Antibody replacements against a chagasin domain protein

The target was a proteinase inhibitor I42 chagasin domain-containing protein, possibly a single domain of it. The site combined an acidic N-terminal loop with neighboring strands carrying charged and hydrophobic side chains.

Target sequence: MSFYNDPEIPIKVILGQTFTISLESIPSTGYTWEANYDSTVIELLKPQRFVPNTSAVGGSGLELFDFQTKQHGKTQIKMKMQREWEETPKEVKIFEVHIE

Starting antibody Fv: VH: QVQLQQSDAELVKPGASVKISCKASGYTVTDYVMHWAKQKPEQGLEWIGYIVAEYGFTKYNEKFKGKATLTADKSSSTAYMQLNSLTSEDSAVYFCKREGFDHWGQGTTLTVSS VL: DIQMTQSPASLSVSVGETVTITCRASENILGYLAWYQQKQGKSPQLLVYAASNLADGVPSRFSGSGSGTQYSLKINSLQSEDFGSYYCQHSRNDPRTFGGGTRLEIK

Structure prediction before any mutation:
């Protein structure tokens, strides 16, 4: 399973494979990542997971988004870091996914 | 073929403003993040910020807040950077860069001369 | 902000030699490091991403390595088209800072 965190890098996967987007966050601030994607092409397997950074003060860690591919082709996963009650994100990352 | 075509070089006086354009072709401008960078001749590069044209969302390097304003026009597929209150320290080459697959504009040289 | 210290600032070498350029980050950047080549008068072009992956179309004589705070770009068997400037950049967080650059000149 490959982990992806840099939108400059295309996610190249084979149909039926899973992959993980891994993004830093500090959930205690109220900011979390949300994924927007075409559910006919890829599927988020479970609610995102959070892995704390045990050496970090303040509860930082990684949000992990596990996806499984459903169709051949190209699609995007748009990641926005925001608070649930706010309309403006703090950060946006757009990943290109190529499914062969 | 993806291309980013920037506006021509500018020669301006201190205190003026300038708006540099970056016209995207070969892809949908709303699908990717657009970054901007500054490079003084024969010196390092500085990241200015980015815009997500789909939402009009911008993020800036704190050093450039108040100096730079990033916008985009979806209908013309063009991103813009406006630089205000120009001084000689703003003389540089400015680049737009699409996030994803390393596409850069050709650069726009700005000369601020009294 | 994470500061990138790049060395050497300039280097004069002959075709066929092996060159190593280094970047040190002021804190752990977890391999979120890119290397760019810039020819005079041109925009930067990506050589290496995620510390060690060659971008499409980059000759195999280029290689990146490193982890944590220490990273290197190596050019084996230097060719005349390799002269120019080289920059590292981290993408761990914002602002994405660049190293000061290395000007590679052919002796």
């Amino acid at each position: 399973m490959s982990f992806y965190n840099d939108p400059e890098i295309p996610i190249k996967v084979i149909l039926g494979q899973t992959f993980t987007i891994s993004l830093e966050s500090i959930p205690s601030t109220g900011y979390t990542w949300e994924a927007n994607y075409d559910s006919t092409v890829i599927e988020l397997l479970k609610p995102q997971r959070f892995v704390p950074n045990t050496s970090a003060v303040g509860g930082s860690g990684l949000e992990l988004f596990d996806f499984q591919t459903k169709q051949h082709g190209k699609t995007q996963i748009k990641m926005k870091m925001q608070r649930e009650w706010e309309e403006t994100p703090k950060e946006v990352k757009i990943f290109e996914v190529h499914i062969e | 073929q993806v291309q980013l075509q920037q506006s021509d070089a500018e020669l301006v006086k201190p205190g003026a403003s300038v708006k540099i354009s970056c016209k995207a072709s070969g892809y949908t401008v709303t699908d990717y993040v657009m970054h901007w960078a500054k490079q003084k001749p024969e010196q390092g590069l500085e990241w200015i910020g980015y815009i997500v044209a789909e939402y009009g969302f911008t993020k800036y390097n704190e050093k450039f807040k108040g100096k730079a304003t990033l916008t985009a026009d979806k209908s013309s597929s063009t991103a813009y950077m406006q630089l205000n209150s120009l001084t000689s320290e703003d003389s540089a080459v400015y680049f737009c860069k699409r996030e994803g697959f390393d596409h850069w504009g050709q650069g726009t040289t700005l000369t601020v001369s009294s | 902000d994470i500061q990138m210290t790049q060395s050497p600032a300039s280097l004069s070498v002959s075709v066929g030699e092996t060159v190593t350029i280094t970047c040190r980050a002021s804190e752990n950047i977890l391999g979120y490091l890119a290397w760019y080549q810039q020819k005079q008068g041109k925009s930067p072009q990506l050589l290496v991403y995620a510390a060690s992956n060659l971008a499409d179309g980059v000759p195999s004589r280029f290689s990146g390595s490193g982890s944590g705070t220490q990273y290197s770009l190596k050019i084996n068997s230097l060719q005349s088209e390799d002269f120019g400037s080289y920059y590292c950049q981290h993408s761990r967080n914002d602002p994405r800072t660049f190293g000061g650059g290395t000007r590679l000149e052919i002796k």

All structures and binding outcomes here came from computational prediction, not measurement. Numbering runs sequentially along each chain. Each design was built from and compared with the parent sequence, meaning the best one up to that point.

The first design combined heavy-chain K97F with light-chain S91I and R92K. K97 had formed a salt bridge with target E8, S91 had grazed target D6, and R92 had paired with target E24. It came out far behind in the prediction, with no reliable pose. Losing the charge partner for E8 may have mattered, but the replacements could not be judged separately.

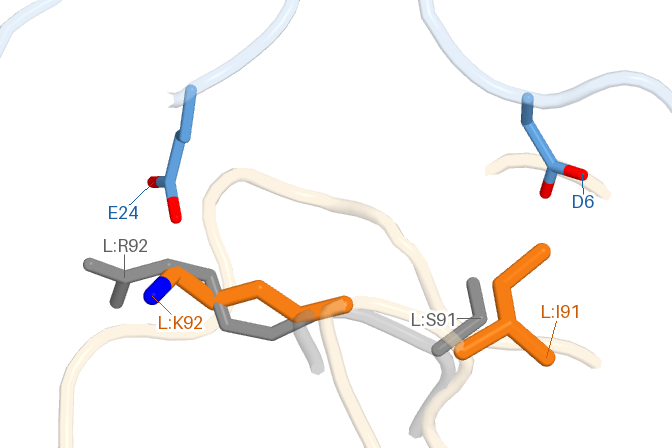
Light-chain S91I and R92K overlaid on the parent pose near target D6 and E24, with old side chains gray, new ones orange and target residues blue. Each close-up shows one of several predicted models, with close polar atoms joined by dashes; the description keeps to bonds found in a majority of the models.

Heavy-chain Y32K, E99Y and F101K came next. Y32 had hydrogen-bonded to target E96, E99 had touched target P7, and F101 had rested against target P10, E96 and H98. This design was expected to be a much weaker binder and had no dependable placement. Lysines may have been poor substitutes for the rings, even near an acid.

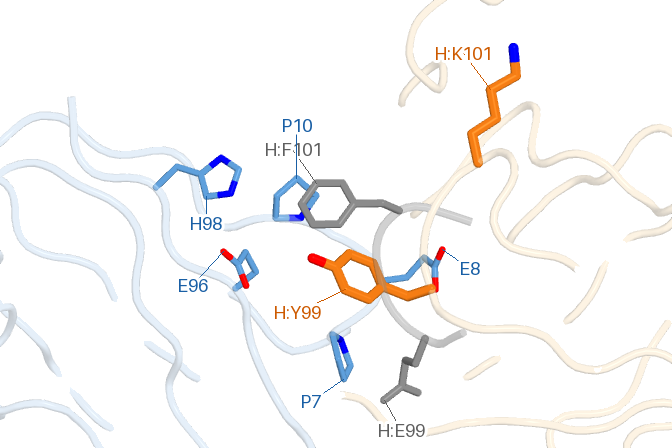
Heavy-chain E99Y and F101K overlaid on the parent pose, with target P7, E8, P10, E96 and H98.

In CDR-H2, heavy-chain Y55F and F57L were tried together. Y55 had leaned on target K80, and F57 had covered target T88 through V92. The pair came out ahead in the prediction and entered the parent sequence. F55 kept K80 and reached P89 and V92, while L57 covered just K90 through V92. The two nonpolar side chains probably shared this surface better, although heavy-chain V33 lost target I94 and heavy-chain D102 lost its backbone hydrogen bond to target E8.

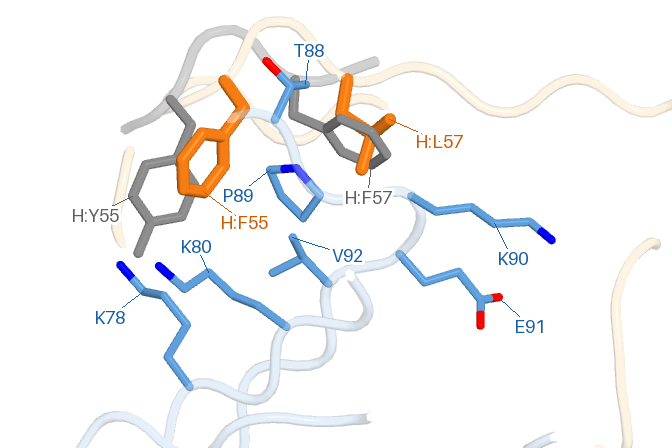
Heavy-chain Y55F and F57L with target K78, K80 and T88 through V92.

Another design made heavy-chain F55Q, L57N and F101Y. F55 and L57 had covered the patch around target V92, and F101 had contacted target P10, E96 and H98. The prediction put it far behind, without a trustworthy pose. Polar amides plausibly suited the valine patch poorly, though the added tyrosine hydroxyl could also have contributed.

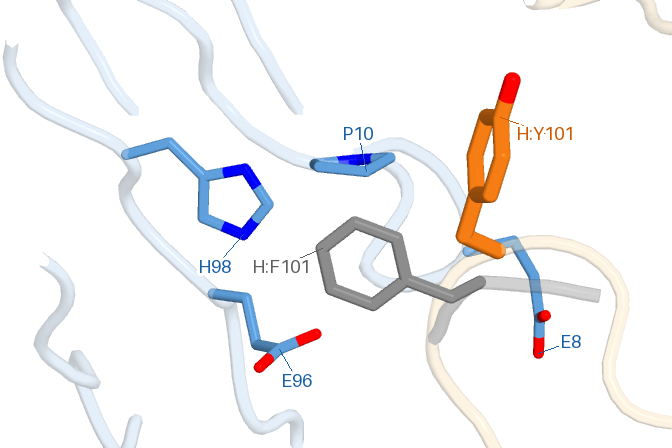
Heavy-chain F101Y with target E8, P10, E96 and H98.

Heavy-chain A53P and G100L were then combined with light-chain L30D. Only G100, in CDR-H3, had made a steady contact, a backbone hydrogen bond to target E8. The result was expected to be a stronger binder, and all three were carried forward. L100 kept that bond and settled against target E8, P10 and E96. P53 and D30 made no steady contact, and light-chain D56 lost a salt bridge to target K12. Leucine filling the space left by glycine was a plausible explanation, but it was never tested alone.

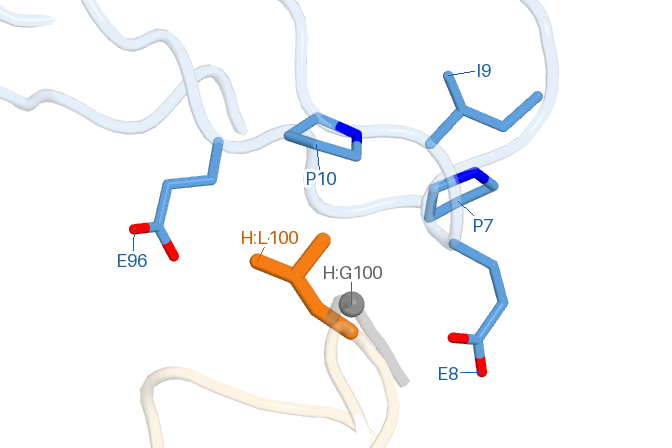
Heavy-chain G100L with target P7 through P10 and E96.

Light-chain S91T changed a CDR-L3 serine that by then hydrogen-bonded to target D6. It came out about level in the prediction, so serine stayed. Threonine made the same bond, suggesting that either small hydroxyl side chain would serve.

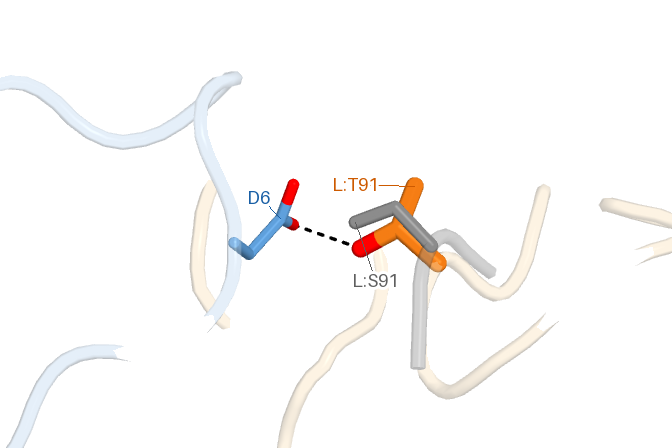
Light-chain S91T with target D6.

Light-chain Y32S altered a CDR-L1 tyrosine that had hydrogen-bonded to target N5 and the backbone of F3 while lying against N5, D6 and I9. This design came out ahead in the prediction and became the parent sequence. S32 hydrogen-bonded to D6, and light-chain S91 gained contact with target E8. A direct bond to the aspartate, perhaps with a better seated loop, seemed to outweigh the ring's broader coverage.

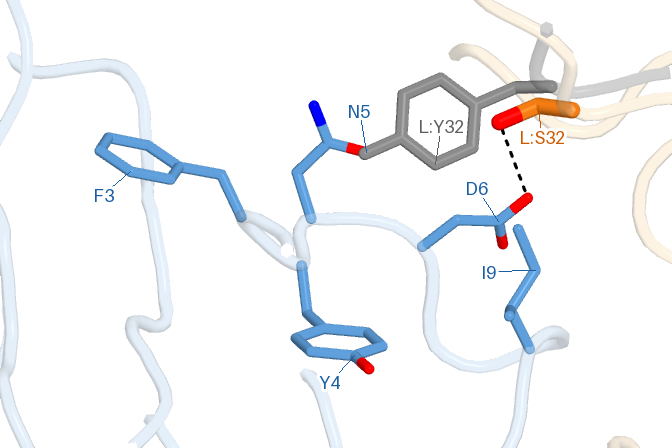
Light-chain Y32S with target F3 through D6 and I9.

Light-chain S32V then replaced the serine bonded to target D6. The valine design was expected to be a weaker binder. V32 touched D6 but had no hydroxyl to offer, which likely explained the drop. Light-chain S91 also lost target E8, and new contacts from heavy-chain E99 to target P7 and light-chain R96 to E8 did not compensate.

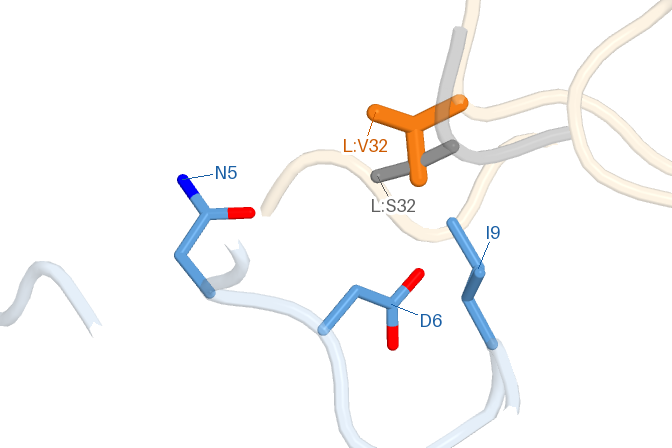
Light-chain S32V with target N5, D6 and I9.

In CDR-H1, heavy-chain D31W replaced an aspartate that had formed a salt bridge with target K78 and met target Q76 through packing and a backbone hydrogen bond. It came out behind in the prediction. Tryptophan kept the Q76 interactions but lost the salt bridge, pointing to the negative charge as the useful feature.

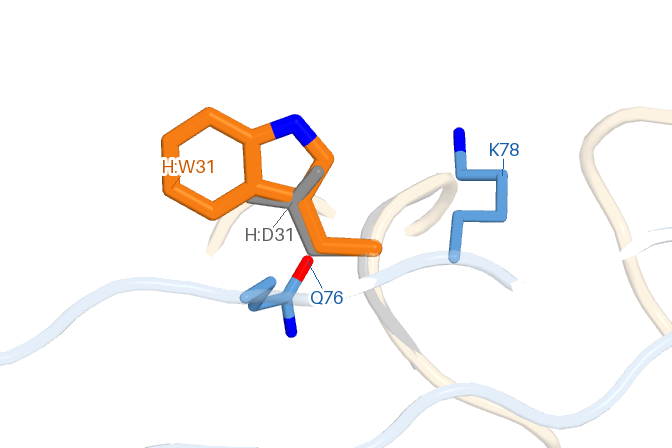
Heavy-chain D31W with target Q76 and K78.

Heavy-chain K97R and E99R were joined by light-chain R92T. K97 had paired with target E8, E99 had sat against E8 despite their like charges, and R92 had only brushed target N5 and E24. A much weaker binder was expected from this combination. R99 and light-chain R96 formed salt bridges with E8, but R97 and T92 had no steady contact. Heavy-chain L100 lost its backbone bond to E8, and heavy-chain Y32 lost its packing against target E96. The new charge pairs may have come at the cost of the CDR-H3 fit.

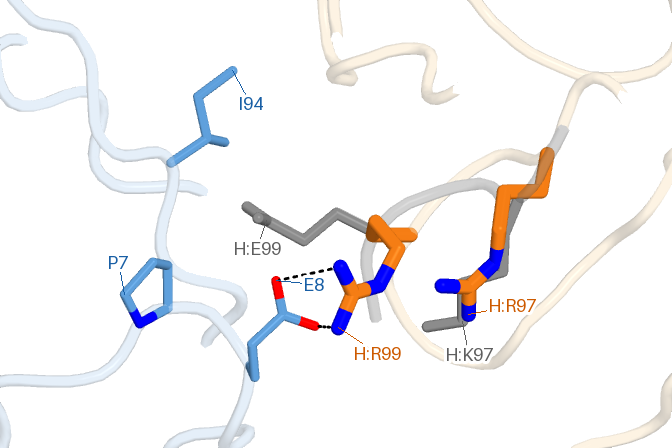
Heavy-chain K97R and E99R with target P7, E8 and I94.

The following design carried heavy-chain V52I with light-chain Y49S and R96K. V52 had rested on target V92, the framework residue Y49 had contacted target P10 and hydrogen-bonded to K12, and R96 had grazed target E8. In the prediction it came out far behind. I52 still met V92, while S49 and K96 had no stable contact. Losing the tyrosine's reach was the most visible cost, though not an isolated one.

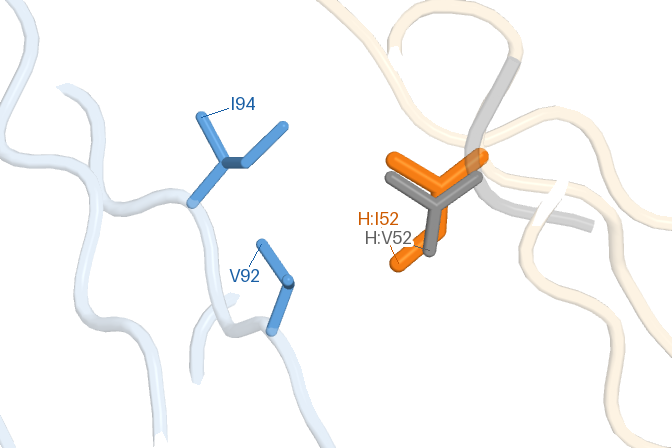
Heavy-chain V52I with target V92 and I94.

Heavy-chain L57D was tested with light-chain S32W and S91K. L57 had lain along target K90 through V92, both serines had hydrogen-bonded to target D6, and S91 had also touched E8. This design was expected to be a far weaker binder, and no convincing pose emerged. Crowding around D6 or placing an acid beside E91 and V92 could each have been responsible.

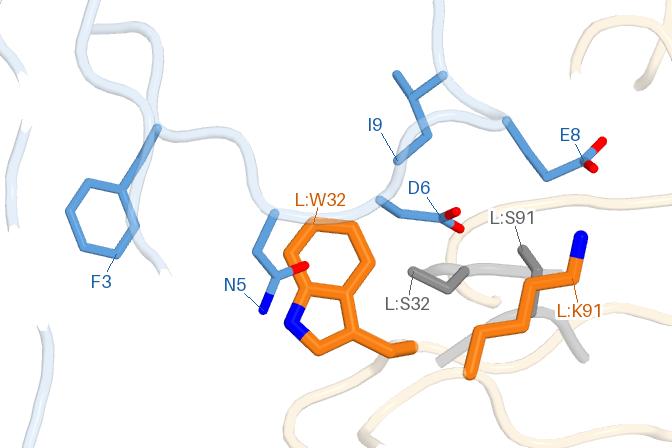
Light-chain S32W and S91K with target F3, N5, D6, E8 and I9.

Heavy-chain F101D and light-chain S32R changed the ring lying on target P10 and H98 and a serine bonded to target D6. They came out behind in the prediction. D101 sat near the like-charged target E96, and R32 touched target N5 instead of pairing with D6. Light-chain Y49 shifted from target P10 and K12 to I9, and light-chain S91 lost E8. Repulsion and lost contacts probably contributed, in unknown shares.

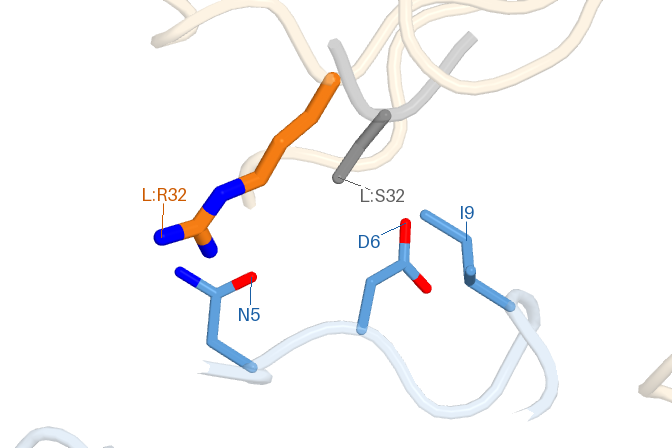
Light-chain S32R with target N5, D6 and I9.

Heavy-chain T30K was paired with light-chain D30L. T30 had only skimmed target K78 and I94, and D30 had made no steady contact. Predicted binding was essentially unchanged, and neither was kept. K30 lay near the like-charged K78, L30 brushed target N5, and heavy-chain D31 lost its packing against target Q76. Both positions seemed peripheral enough to tolerate change.

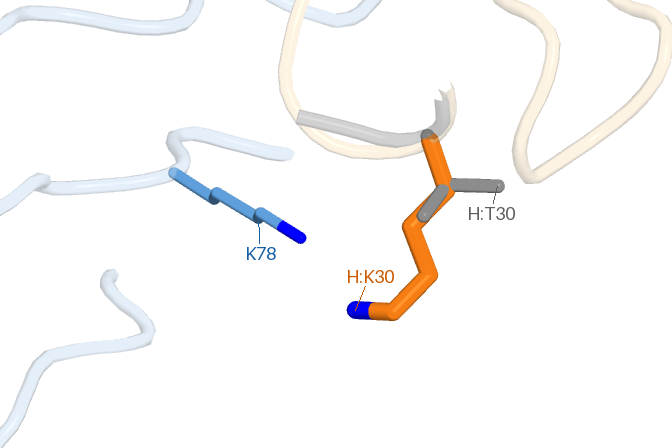
Heavy-chain T30K with target K78.

Light-chain S32Q again replaced the serine that had bonded to target D6. It came out roughly even in the prediction, and serine remained. Glutamine hydrogen-bonded to D6 and also lay against it, suggesting that the bond mattered more than small size.

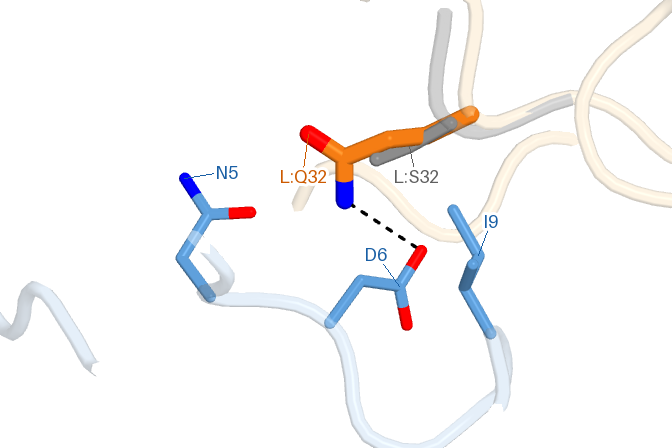
Light-chain S32Q with target N5, D6 and I9.

Light-chain S91D changed the other serine, which had bonded to target D6 and touched E8. It was expected to be a weaker binder. D91 put a negative charge near D6, and light-chain S32 lost its own bond to D6. Repulsion likely disturbed this spot, despite a new salt bridge from light-chain R96 to E8.

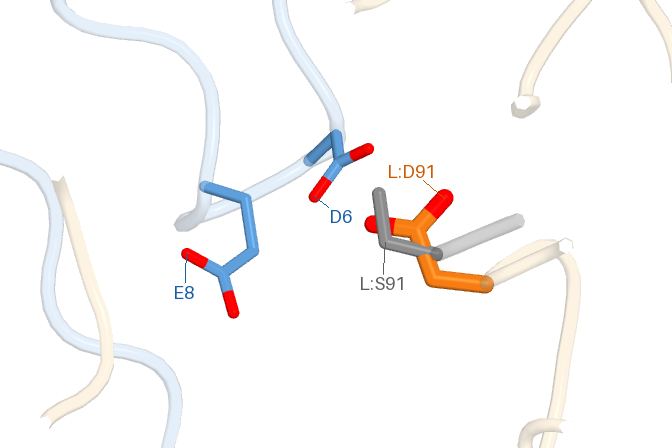
Light-chain S91D with target D6 and E8.

The best design overall carried heavy-chain A53P, Y55F, F57L and G100L with light-chain L30D and Y32S. It came out far ahead of the start in the prediction, with a confidently modelled interface.

Final sequence: VH: QVQLQQSDAELVKPGASVKISCKASGYTVTDYVMHWAKQKPEQGLEWIGYIVPEFGLTKYNEKFKGKATLTADKSSSTAYMQLNSLTSEDSAVYFCKRELFDHWGQGTTLTVSS VL: DIQMTQSPASLSVSVGETVTITCRASENIDGSLAWYQQKQGKSPQLLVYAASNLADGVPSRFSGSGSGTQYSLKINSLQSEDFGSYYCQHSRNDPRTFGGGTRLEIK

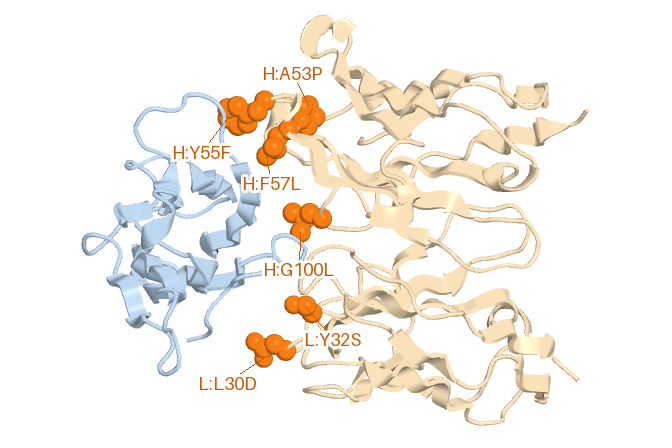
The final complex, with the target pale blue, the binder pale orange and side chains that differ from the start as orange spheres.

The predictions favored neutral hydrogen-bond donors facing target D6: serine or glutamine at light-chain 32, and serine or threonine at light-chain 91. They also favored an acid at heavy-chain 31 for target K78, which heavy-chain E54 paired with too. These preferences at 31, 32 and 91 had the clearest support, coming from single replacements.

Combined replacements pointed to nonpolar heavy-chain F55 and L57 alongside V52 around target V92, and to heavy-chain L100 and F101 around target P10. The favored design also retained heavy-chain K97 for target E8, heavy-chain Y32 for target E96, and light-chain Y49 for target P10 and K12.

The predictions argued against valine or the original tyrosine at light-chain 32, an acid at light-chain 91, and giving up the charge at heavy-chain 31. Less directly, they disfavored polar or charged side chains on the nonpolar patches. Adding positive charge near the acidic loop was not enough, as new salt bridges to target E8 repeatedly appeared in designs expected to bind more weakly.